Substitutions in a nanobody directed at a Burkholderiaceae protein

The target was a calcium/calmodulin dependent kinase II association family protein from Burkholderiaceae.

Target sequence: MNEEQRILAREQERAQAMIRADIETLSDILSDSLVWVHSSARVQSKSEFLQTLGARDTRYLDIEFDDCVVRIYGGAAVVTGLARMRAEIAGTEKSLRNRYTAVWSREGGRWRMISWQSTALPAEQASGVAR

Starting nanobody, numbered sequentially rather than by an antibody scheme: QVQLQESGGGLVQAGGSLRLSCTVSGRTSPLGVNGWFRQAAGKGREFVAAMGLVTDSSYHTDSVKGRFTISKDSAKNTMYLQMNSLKPEDTAVYYCAHSRSVRLSPPPEKYDNWGQGTQVTVSS

Folding the sequences together gives this model.
Amino acid sequence: MNEEQRILAREQERAQAMIRADIETLSDILSDSLVWVHSSARVQSKSEFLQTLGARDTRYLDIEFDDCVVRIYGGAAVVTGLARMRAEIAGTEKSLRNRYTAVWSREGGRWRMISWQSTALPAEQASGVAR
Amino acid sequence: QVQLQESGGGLVQAGGSLRLSCTVSGRTSPLGVNGWFRQAAGKGREFVAAMGLVTDSSYHTDSVKGRFTISKDSAKNTMYLQMNSLKPEDTAVYYCAHSRSVRLSPPPEKYDNWGQGTQVTVSS
Repeated sequence: MNEEQRILAREQERAQAMIRADIETLSDILSDSLVWVHSSARVQSKSEFLQTLGARDTRYLDIEFDDCVVRIYGGAAVVTGLARMRAEIAGTEKSLRNRYTAVWSREGGRWRMISWQSTALPAEQASGVAR
Repeated sequence: QVQLQESGGGLVQAGGSLRLSCTVSGRTSPLGVNGWFRQAAGKGREFVAAMGLVTDSSYHTDSVKGRFTISKDSAKNTMYLQMNSLKPEDTAVYYCAHSRSVRLSPPPEKYDNWGQGTQVTVSS
């Protein structure tokens, strides 16, 4: 398994753990230096993110990825892609469609996520084909 | 778009073995999963097994655990289902499918792309 595949496997593990609200697994994947920027521009530290998930204030019901590209720069890796999420936030189900950038850093022989940044996609075109 | 094609179905006696292949082309989600489903006559589609595209993680439904093994050859863009100790109850059309969901066993409605199916018939 090459380094690109290792990063993608960590991304899959992170997303699965978010769906399960598996705080212990997430605590291993996320760096203590994490900055998580939601598409709303709300910013959370690692501890704030984990507390929100553990308290069930945010519940991830499903996560889908597309167009993922990994670029590795020595001890850092940048992942860009498209994320589609179903989440329950404050009791309301939301469908989120975001472009994202995630940054991973090698810490003590492990890849840990240090940054998540997302931007909401505009509403899709509802009409037929245009030329 | 993702295209999937099954092959390797056929007629086999109870207790026998068969290996199904699923060739996958097009732009898959690398964080997603590929899975096998089956549909017996008069029944709905039943989940059989699924496997992550970038990991070796796999999941098998209880009725096939220990008899069927899902595997992949990423260099050939091919997924396999090795079916051993076949029983008449395994008779079905077998489908492979792709999902963009990160879950190892997403429900059937989360699979966006399906193959045409291959018939497996197990005689008693």

Every structure and binding outcome described here was predicted by computation, not measured.

The first mutant combined S29Y, L31Y, G52N and V102I, and the predicted consequence was greatly weakened binding. In the starting nanobody, Leu31 of CDR1 lay against target Leu8, Glu11, Gln12, Phe65 and Cys68, and Val102 of CDR3 against target Ala15, Gln16, Ile63 and Phe65. Binder Ser29 hydrogen-bonded to the target's Phe65 backbone, while Gly52 of CDR2 grazed target Gln12. The larger side chains may have crowded these sites, but the mutant could not be placed reliably on the target. The starting design was kept.

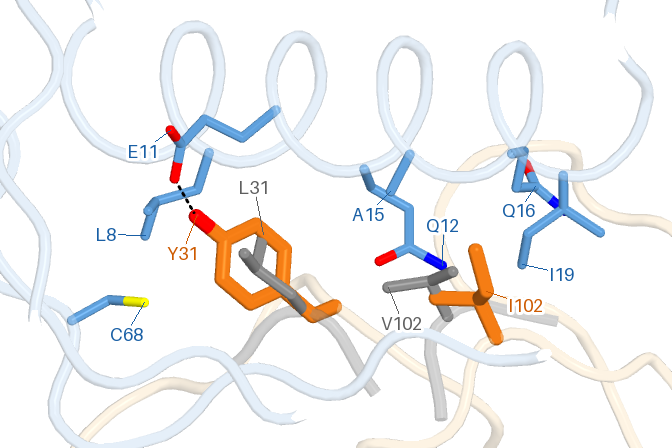
V102I and L31Y near target Leu8, Gln12, Ala15 and Gln16, with old side chains in gray, new ones in orange and target residues in blue. Each close-up shows one of several predicted models, with close polar atoms joined by dashes; the text follows the consensus of the predictions, so the two can differ.

Modelling placed L31F with L104I far below the starting design. Binder Phe31 reached the same target residues as leucine, but the backbone hydrogen bond between binder Arg100 and target Phe65 disappeared. In CDR3, Ile104 lost the faint contact that Leu104 had made with target Gln16. The rigid ring may have displaced the neighbouring loop, although the two substitutions were not separated here.

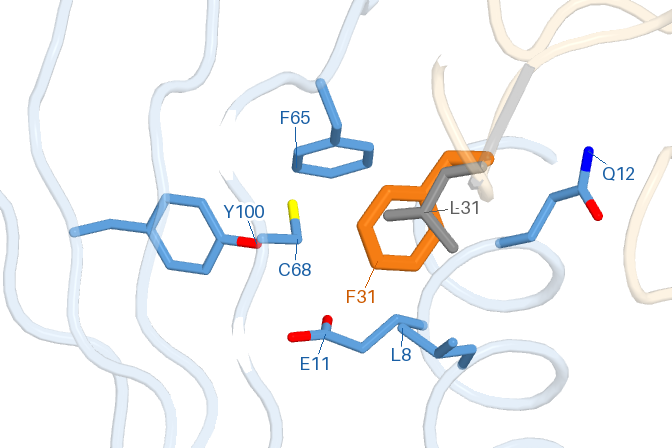
L31F among target Leu8, Glu11, Gln12, Phe65 and Cys68.

In terms of predicted binding, T28H with R103N was neither a gain nor a loss. Position 28 in CDR1 made no lasting contact with either side chain. Arg103 in CDR3 had formed a salt bridge with target Asp62 while lying near the like charge of target Arg86, whereas asparagine only brushed target Ile19, Leu61 and Asp62. Losing an attraction and a repulsion together may have evened out. Elsewhere, new packing accompanied a loss of hydrogen bonds to target Gln12. The starting design stayed in place.

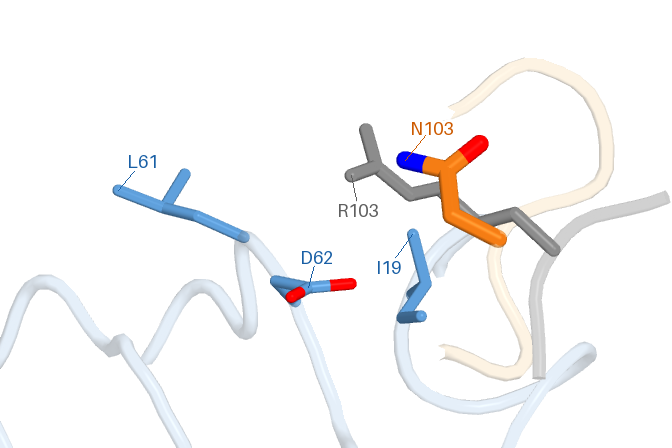
R103N beside target Ile19, Leu61 and Asp62.

The computed consequence of L53S was essentially preserved binding. Neither leucine nor serine at this CDR2 position held a steady contact with the target, which probably explained the tolerance of so different a side chain. The substitution was not adopted.

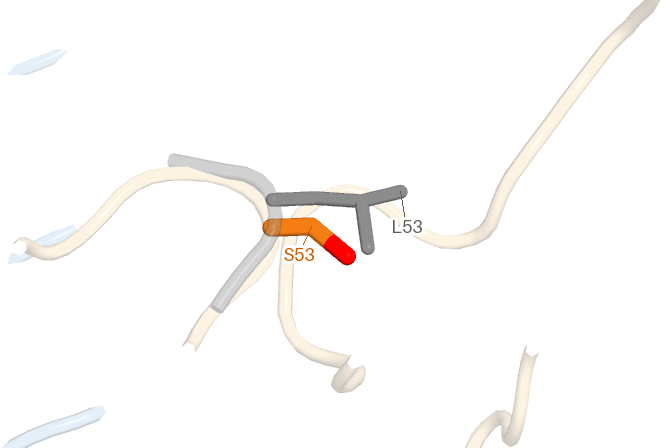
L53S, with no target residue near enough to be drawn.

The prediction for P30G with V102A fell below the starting design, still the best design so far. Binder Ala102 kept the backbone hydrogen bonds to target Gln16 and Ile63, but its methyl group packed only against Ile63, giving up valine's reach to target Ala15, Gln16 and Phe65. In CDR1, Gly30 lost proline's light touch on target Cys68, and binder Leu31 and Thr55 lost their hydrogen bonds to target Gln12. An underfilled site, a more flexible loop or both could have been responsible.

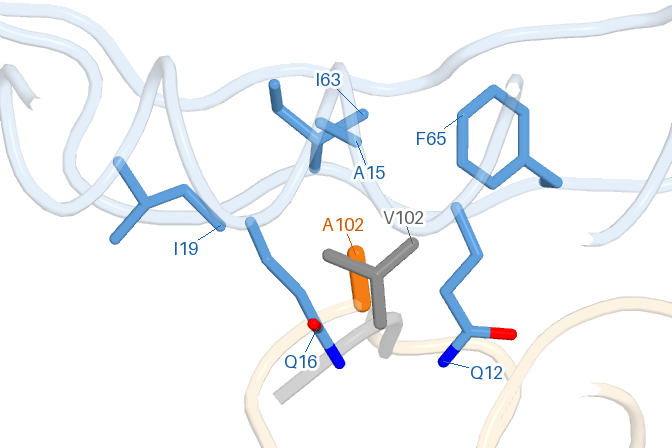
V102A among target Ala15, Gln16, Ile63 and Phe65.

For expected binding, the mutant carrying S29A, L31N, T55I and R103K was a large step backward. It gave no dependable pose, so its contacts were unknown. Asparagine put a polar amide where binder Leu31 had covered a partly hydrophobic patch, and isoleucine removed the hydroxyl of CDR2 Thr55, a residue that had hydrogen-bonded to target Gln12. Binder position 29 also lost its hydroxyl, while 103 kept its charge.

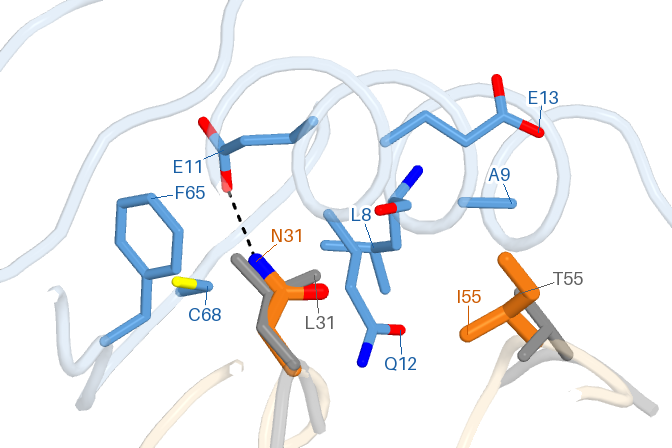
L31N and T55I near target Leu8, Ala9, Gln12 and Phe65.

Together, S29V and R100K strengthened predicted binding. Binder Val29 gave up serine's hydrogen bond to the target's Phe65 backbone and lightly met target Leu8. Lys100 in CDR3 kept arginine's backbone hydrogen bond to target Phe65 and its salt bridge with target Asp66, suggesting that either cation could serve there. Binder Val102 gained packing against target Gln12, although binder Leu31 lost several contacts. These exchanges did not clearly explain the gain or assign it to either substitution. Both were carried forward in the new best design so far.

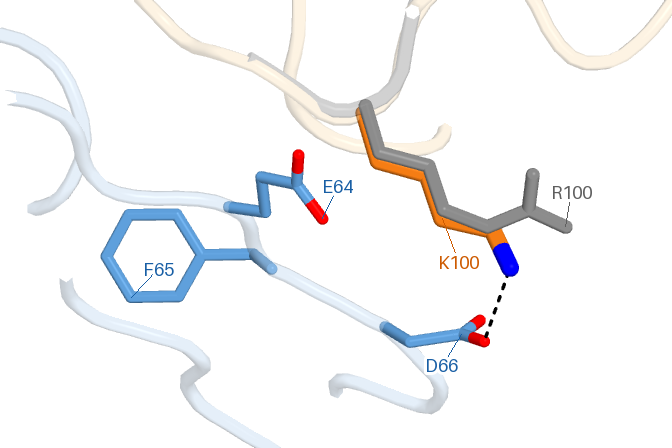
R100K beside target Glu64, Phe65 and Asp66.

Computation ranked the combination of L31I, S101V, R103K and L104K far below the best design so far. No trustworthy complex emerged. Valine lacked the hydroxyl that suited CDR3 Ser101 to its hydrogen bond with target Asp62, and isoleucine moved the branch point of binder residue 31, which had rested on target Leu8 and Phe65. Either could have mattered, as could the new lysines, one replacing a salt-bridging arginine and the other a leucine with no stable contact.

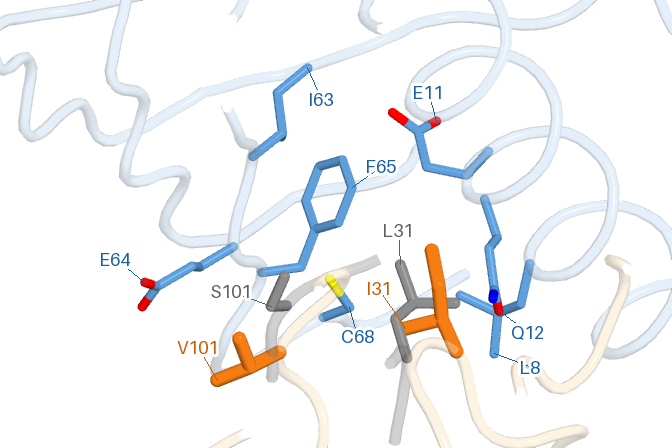
L31I and S101V near target Leu8, Ile63, Glu64 and Phe65.

In terms of modelled binding, L31R alone was a major setback. Binder Arg31 retained leucine's packing against target Leu8 and Phe65, reached target Cys68 and formed a salt bridge with target Glu11. These apparently favorable contacts did not account for the result. Plausibly, stripping water from a long, charged side chain on this patch cost more than the ion pair returned.

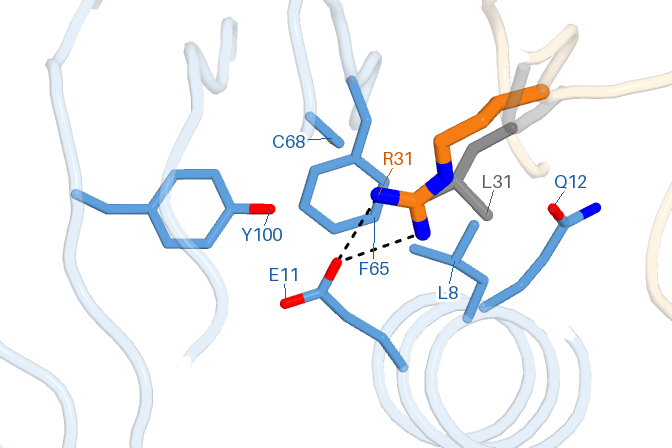
L31R among target Leu8, Glu11, Phe65 and Cys68.

The predicted consequence of G32S with S101D was much weaker binding. Gly32 in CDR1 had hydrogen-bonded through its backbone to target Gln12, which serine merely skimmed. Binder Asp101 replaced a hydrogen bond to target Asp62 with a close approach of negative charges. Binder Lys100 also lost its backbone bond to target Phe65, while CDR1 gained contacts with target Asp66. Repulsion may have loosened CDR3 from the target strand, though G32S could have contributed.

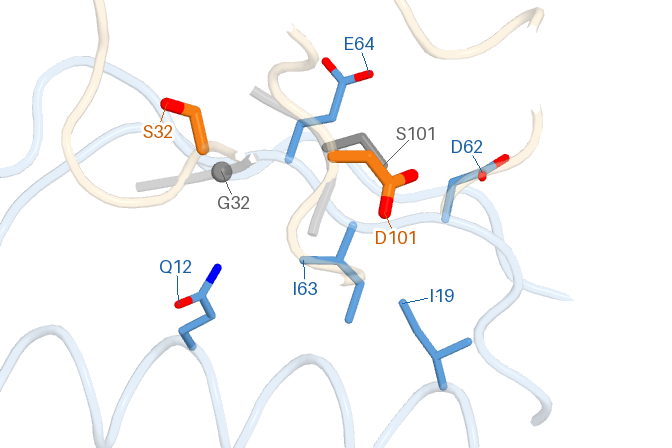
S101D and G32S near target Gln12, Asp62, Ile63 and Glu64.

Modelling put V54N with V102Y far beneath the best design so far. Val54 in CDR2 had offered a nonpolar surface to target Leu8 and Ala9, and binder Val102 had sat between the target's helix and strand. An amide seemed ill matched to the first site and a phenolic ring too large for the second, but without a credible pose both explanations remained inferences.

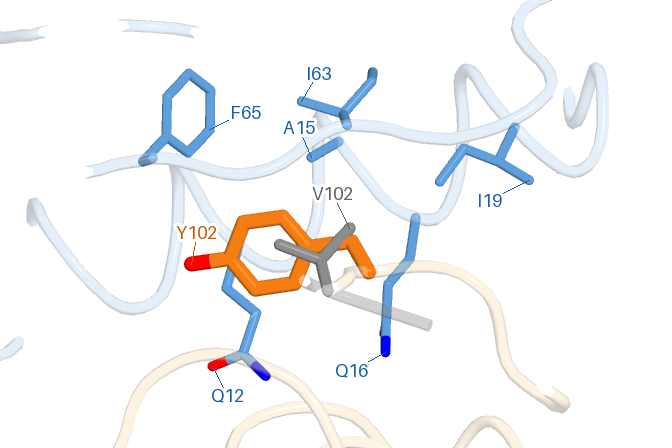
V102Y among target Gln12, Ala15, Gln16, Ile63 and Phe65.

For predicted binding, L31W was a large step backward. Leucine's contacts with target Leu8 and Phe65 gave way to no reliable binding arrangement. Because the substitution stood alone, the loss could be traced to binder position 31, where the broad indole ring probably exceeded the available room.

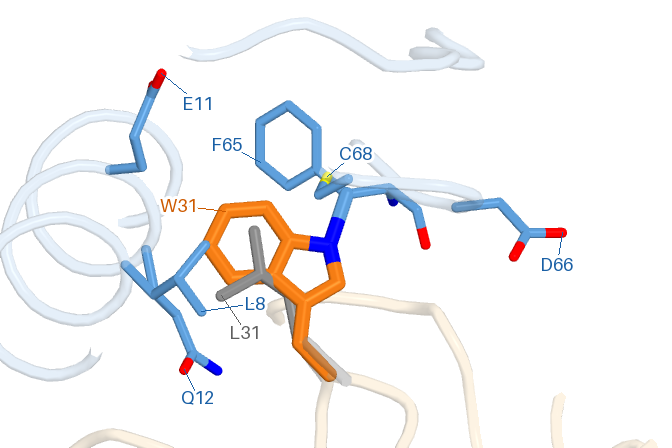
L31W among target Leu8, Glu11, Gln12, Phe65 and Cys68.

Combining T28H, L53S, S57D and R103N resulted in stronger predicted binding. Binder His28 now lay against target Val69, and binder Ser53 lightly touched target Gln12. Asp57 in CDR2 turned serine's marginal contact with target Gln16 into a hydrogen bond. Binder Asn103 hydrogen-bonded to target Asp62 and the backbone of target Leu61, giving up the salt bridge but removing a positive charge near target Arg86. Only S57D was new, the others having been neutral earlier, but the background had also changed, so it could not take sole credit. All four were carried forward.

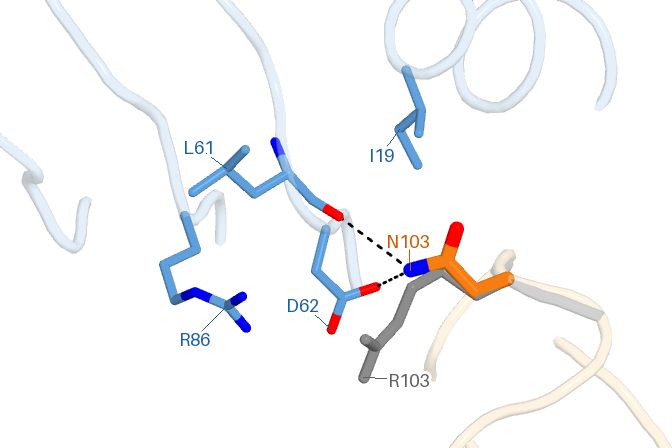
R103N beside target Ile19, Leu61, Asp62 and Arg86.

The calculation placed D57L with S101Y far below this new best design so far. Binder Asp57 and Ser101 had hydrogen-bonded to target Gln16 and Asp62, respectively. A leucine side chain could form no such bond, and tyrosine held its hydroxyl much farther out than serine. Both interactions were probably forfeited, although the pose was too uncertain to show it.

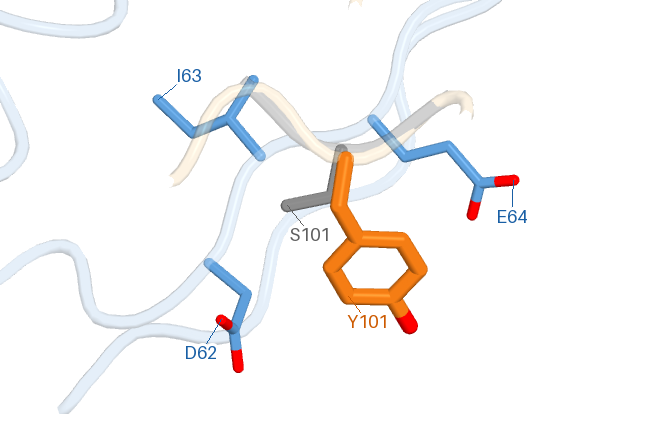
S101Y beside target Asp62, Ile63 and Glu64.

In terms of computed binding, G32T with G52N was a severe loss. Both binder glycines had lain next to target Gln12, Gly32 bonding to it through the backbone and Gly52 just reaching it. The mutant found no convincing position on the target, perhaps because added side chains obstructed that close approach or altered the loop conformations.

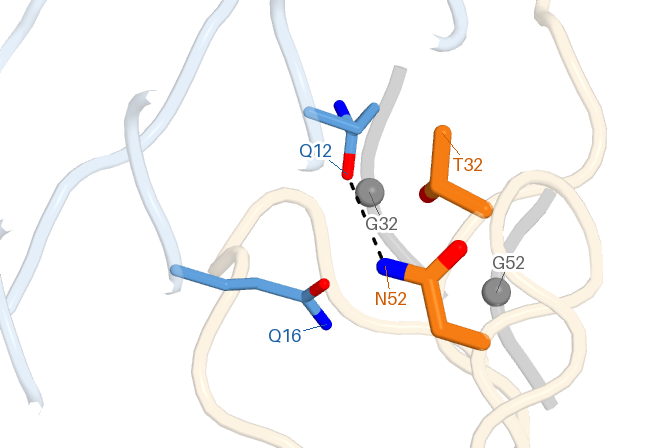
G32T and G52N near target Gln12 and Gln16.

The expected consequence of G52S alone was weakened binding. Binder Ser52 gained a hydrogen bond to target Gln12, but binder Thr55 lost its packing there, binder Asp57 lost its bond to target Gln16, and binder Leu31 no longer packed against target Glu11. Even a small side chain apparently disturbed its neighbours more than the new bond repaid.

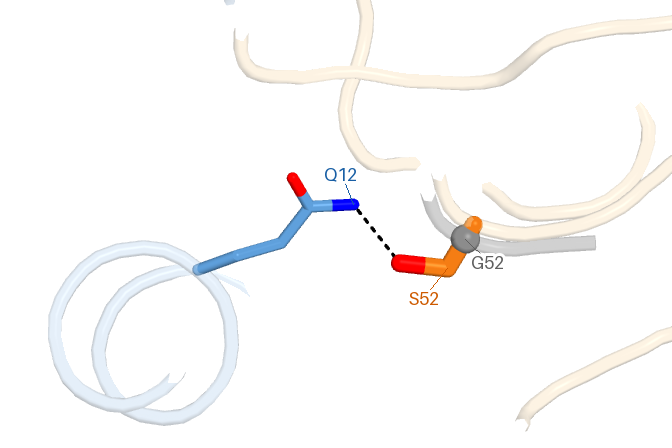
G52S beside target Gln12.

Prediction placed P107R above the best design so far. Neither proline nor arginine at this CDR3 position made a persistent target contact. Elsewhere, binder Thr55 gained a hydrogen bond to target Gln12, while binder Lys110 lost its salt bridges with target Asp62 and Glu64. The contacts left the gain unexplained; a change in loop conformation or a longer-range attraction to the acidic strand was possible. The substitution was carried forward.

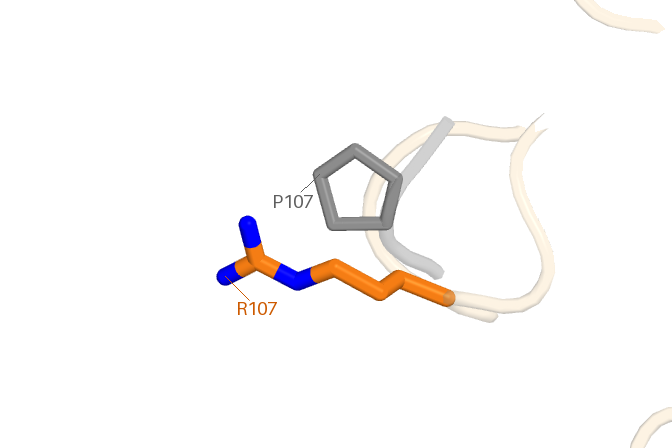
P107R, with no target residue close enough to appear.

In terms of predicted binding, L31F on its own was a large step backward from the best design so far. The ring kept leucine's contacts with target Leu8, Glu11, Phe65 and Cys68 and added target Gln12. However, binder Val29 lost its packing against target Leu8, and binder Thr55 its hydrogen bond to target Gln12. Phenylalanine thus did harm without L104I, suggesting that this site selected for shape as well as hydrophobicity.

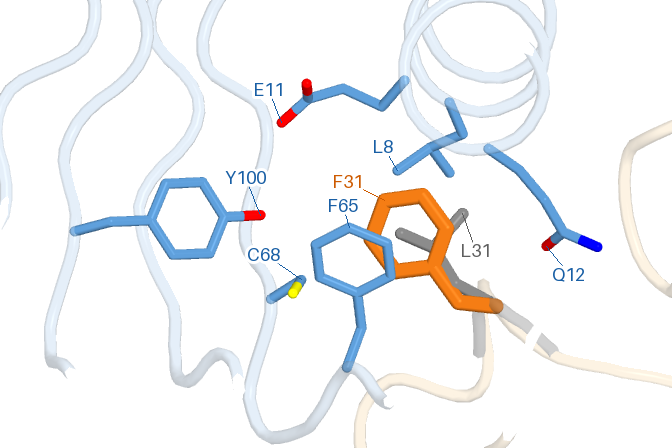
L31F against target Leu8, Glu11, Gln12, Phe65 and Cys68.

The best design overall carried T28H, S29V, L53S, S57D, R100K, R103N and P107R, and was predicted to bind far better than the starting nanobody.

Final sequence: QVQLQESGGGLVQAGGSLRLSCTVSGRHVPLGVNGWFRQAAGKGREFVAAMGSVTDDSYHTDSVKGRFTISKDSAKNTMYLQMNSLKPEDTAVYYCAHSKSVNLSPRPEKYDNWGQGTQVTVSS

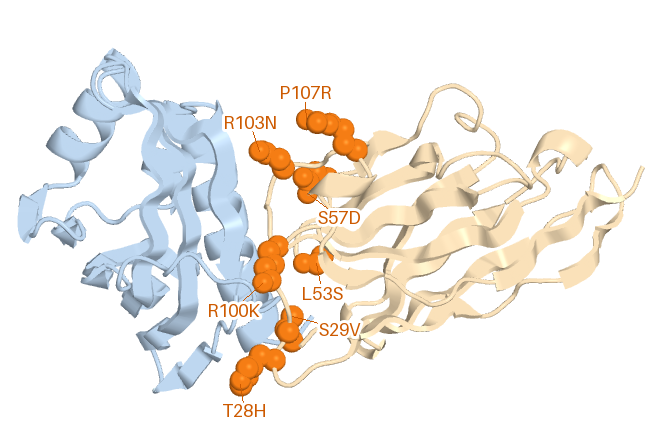
The whole final complex, with the target in pale blue, the binder in pale orange and side chains that differ from the start as orange spheres.

The predictions favored a binder that met the target's helix and adjacent strand with moderately sized aliphatic side chains: Leu31 against target Leu8, Glu11, Phe65 and Cys68, and Val102 against target Gln12, Ala15, Gln16, Ile63 and Phe65, supported by binder Val29 and Val54. Along the acidic strand, they favored backbone hydrogen bonds from CDR3 to target Ile63 and Phe65, a cation at binder position 100 for target Asp66, and small, neutral polar residues at binder positions 101 and 103 for target Asp62. On the helix, the preferred design kept binder Gly32 and Gly52 close to target Gln12, with binder Thr55 and Asp57 hydrogen-bonding to target Gln12 and Gln16.

The clearest changes to avoid, each tested alone, were phenylalanine, tryptophan or arginine at binder position 31 and even serine at 52. Combined substitutions also argued, less directly, against resizing binder Val102, adding a side chain at 32, or placing an acidic, bulky or nonpolar residue at 101. An extra hydrogen bond or salt bridge did not by itself improve predicted binding when the side chain appeared to fit its surroundings poorly.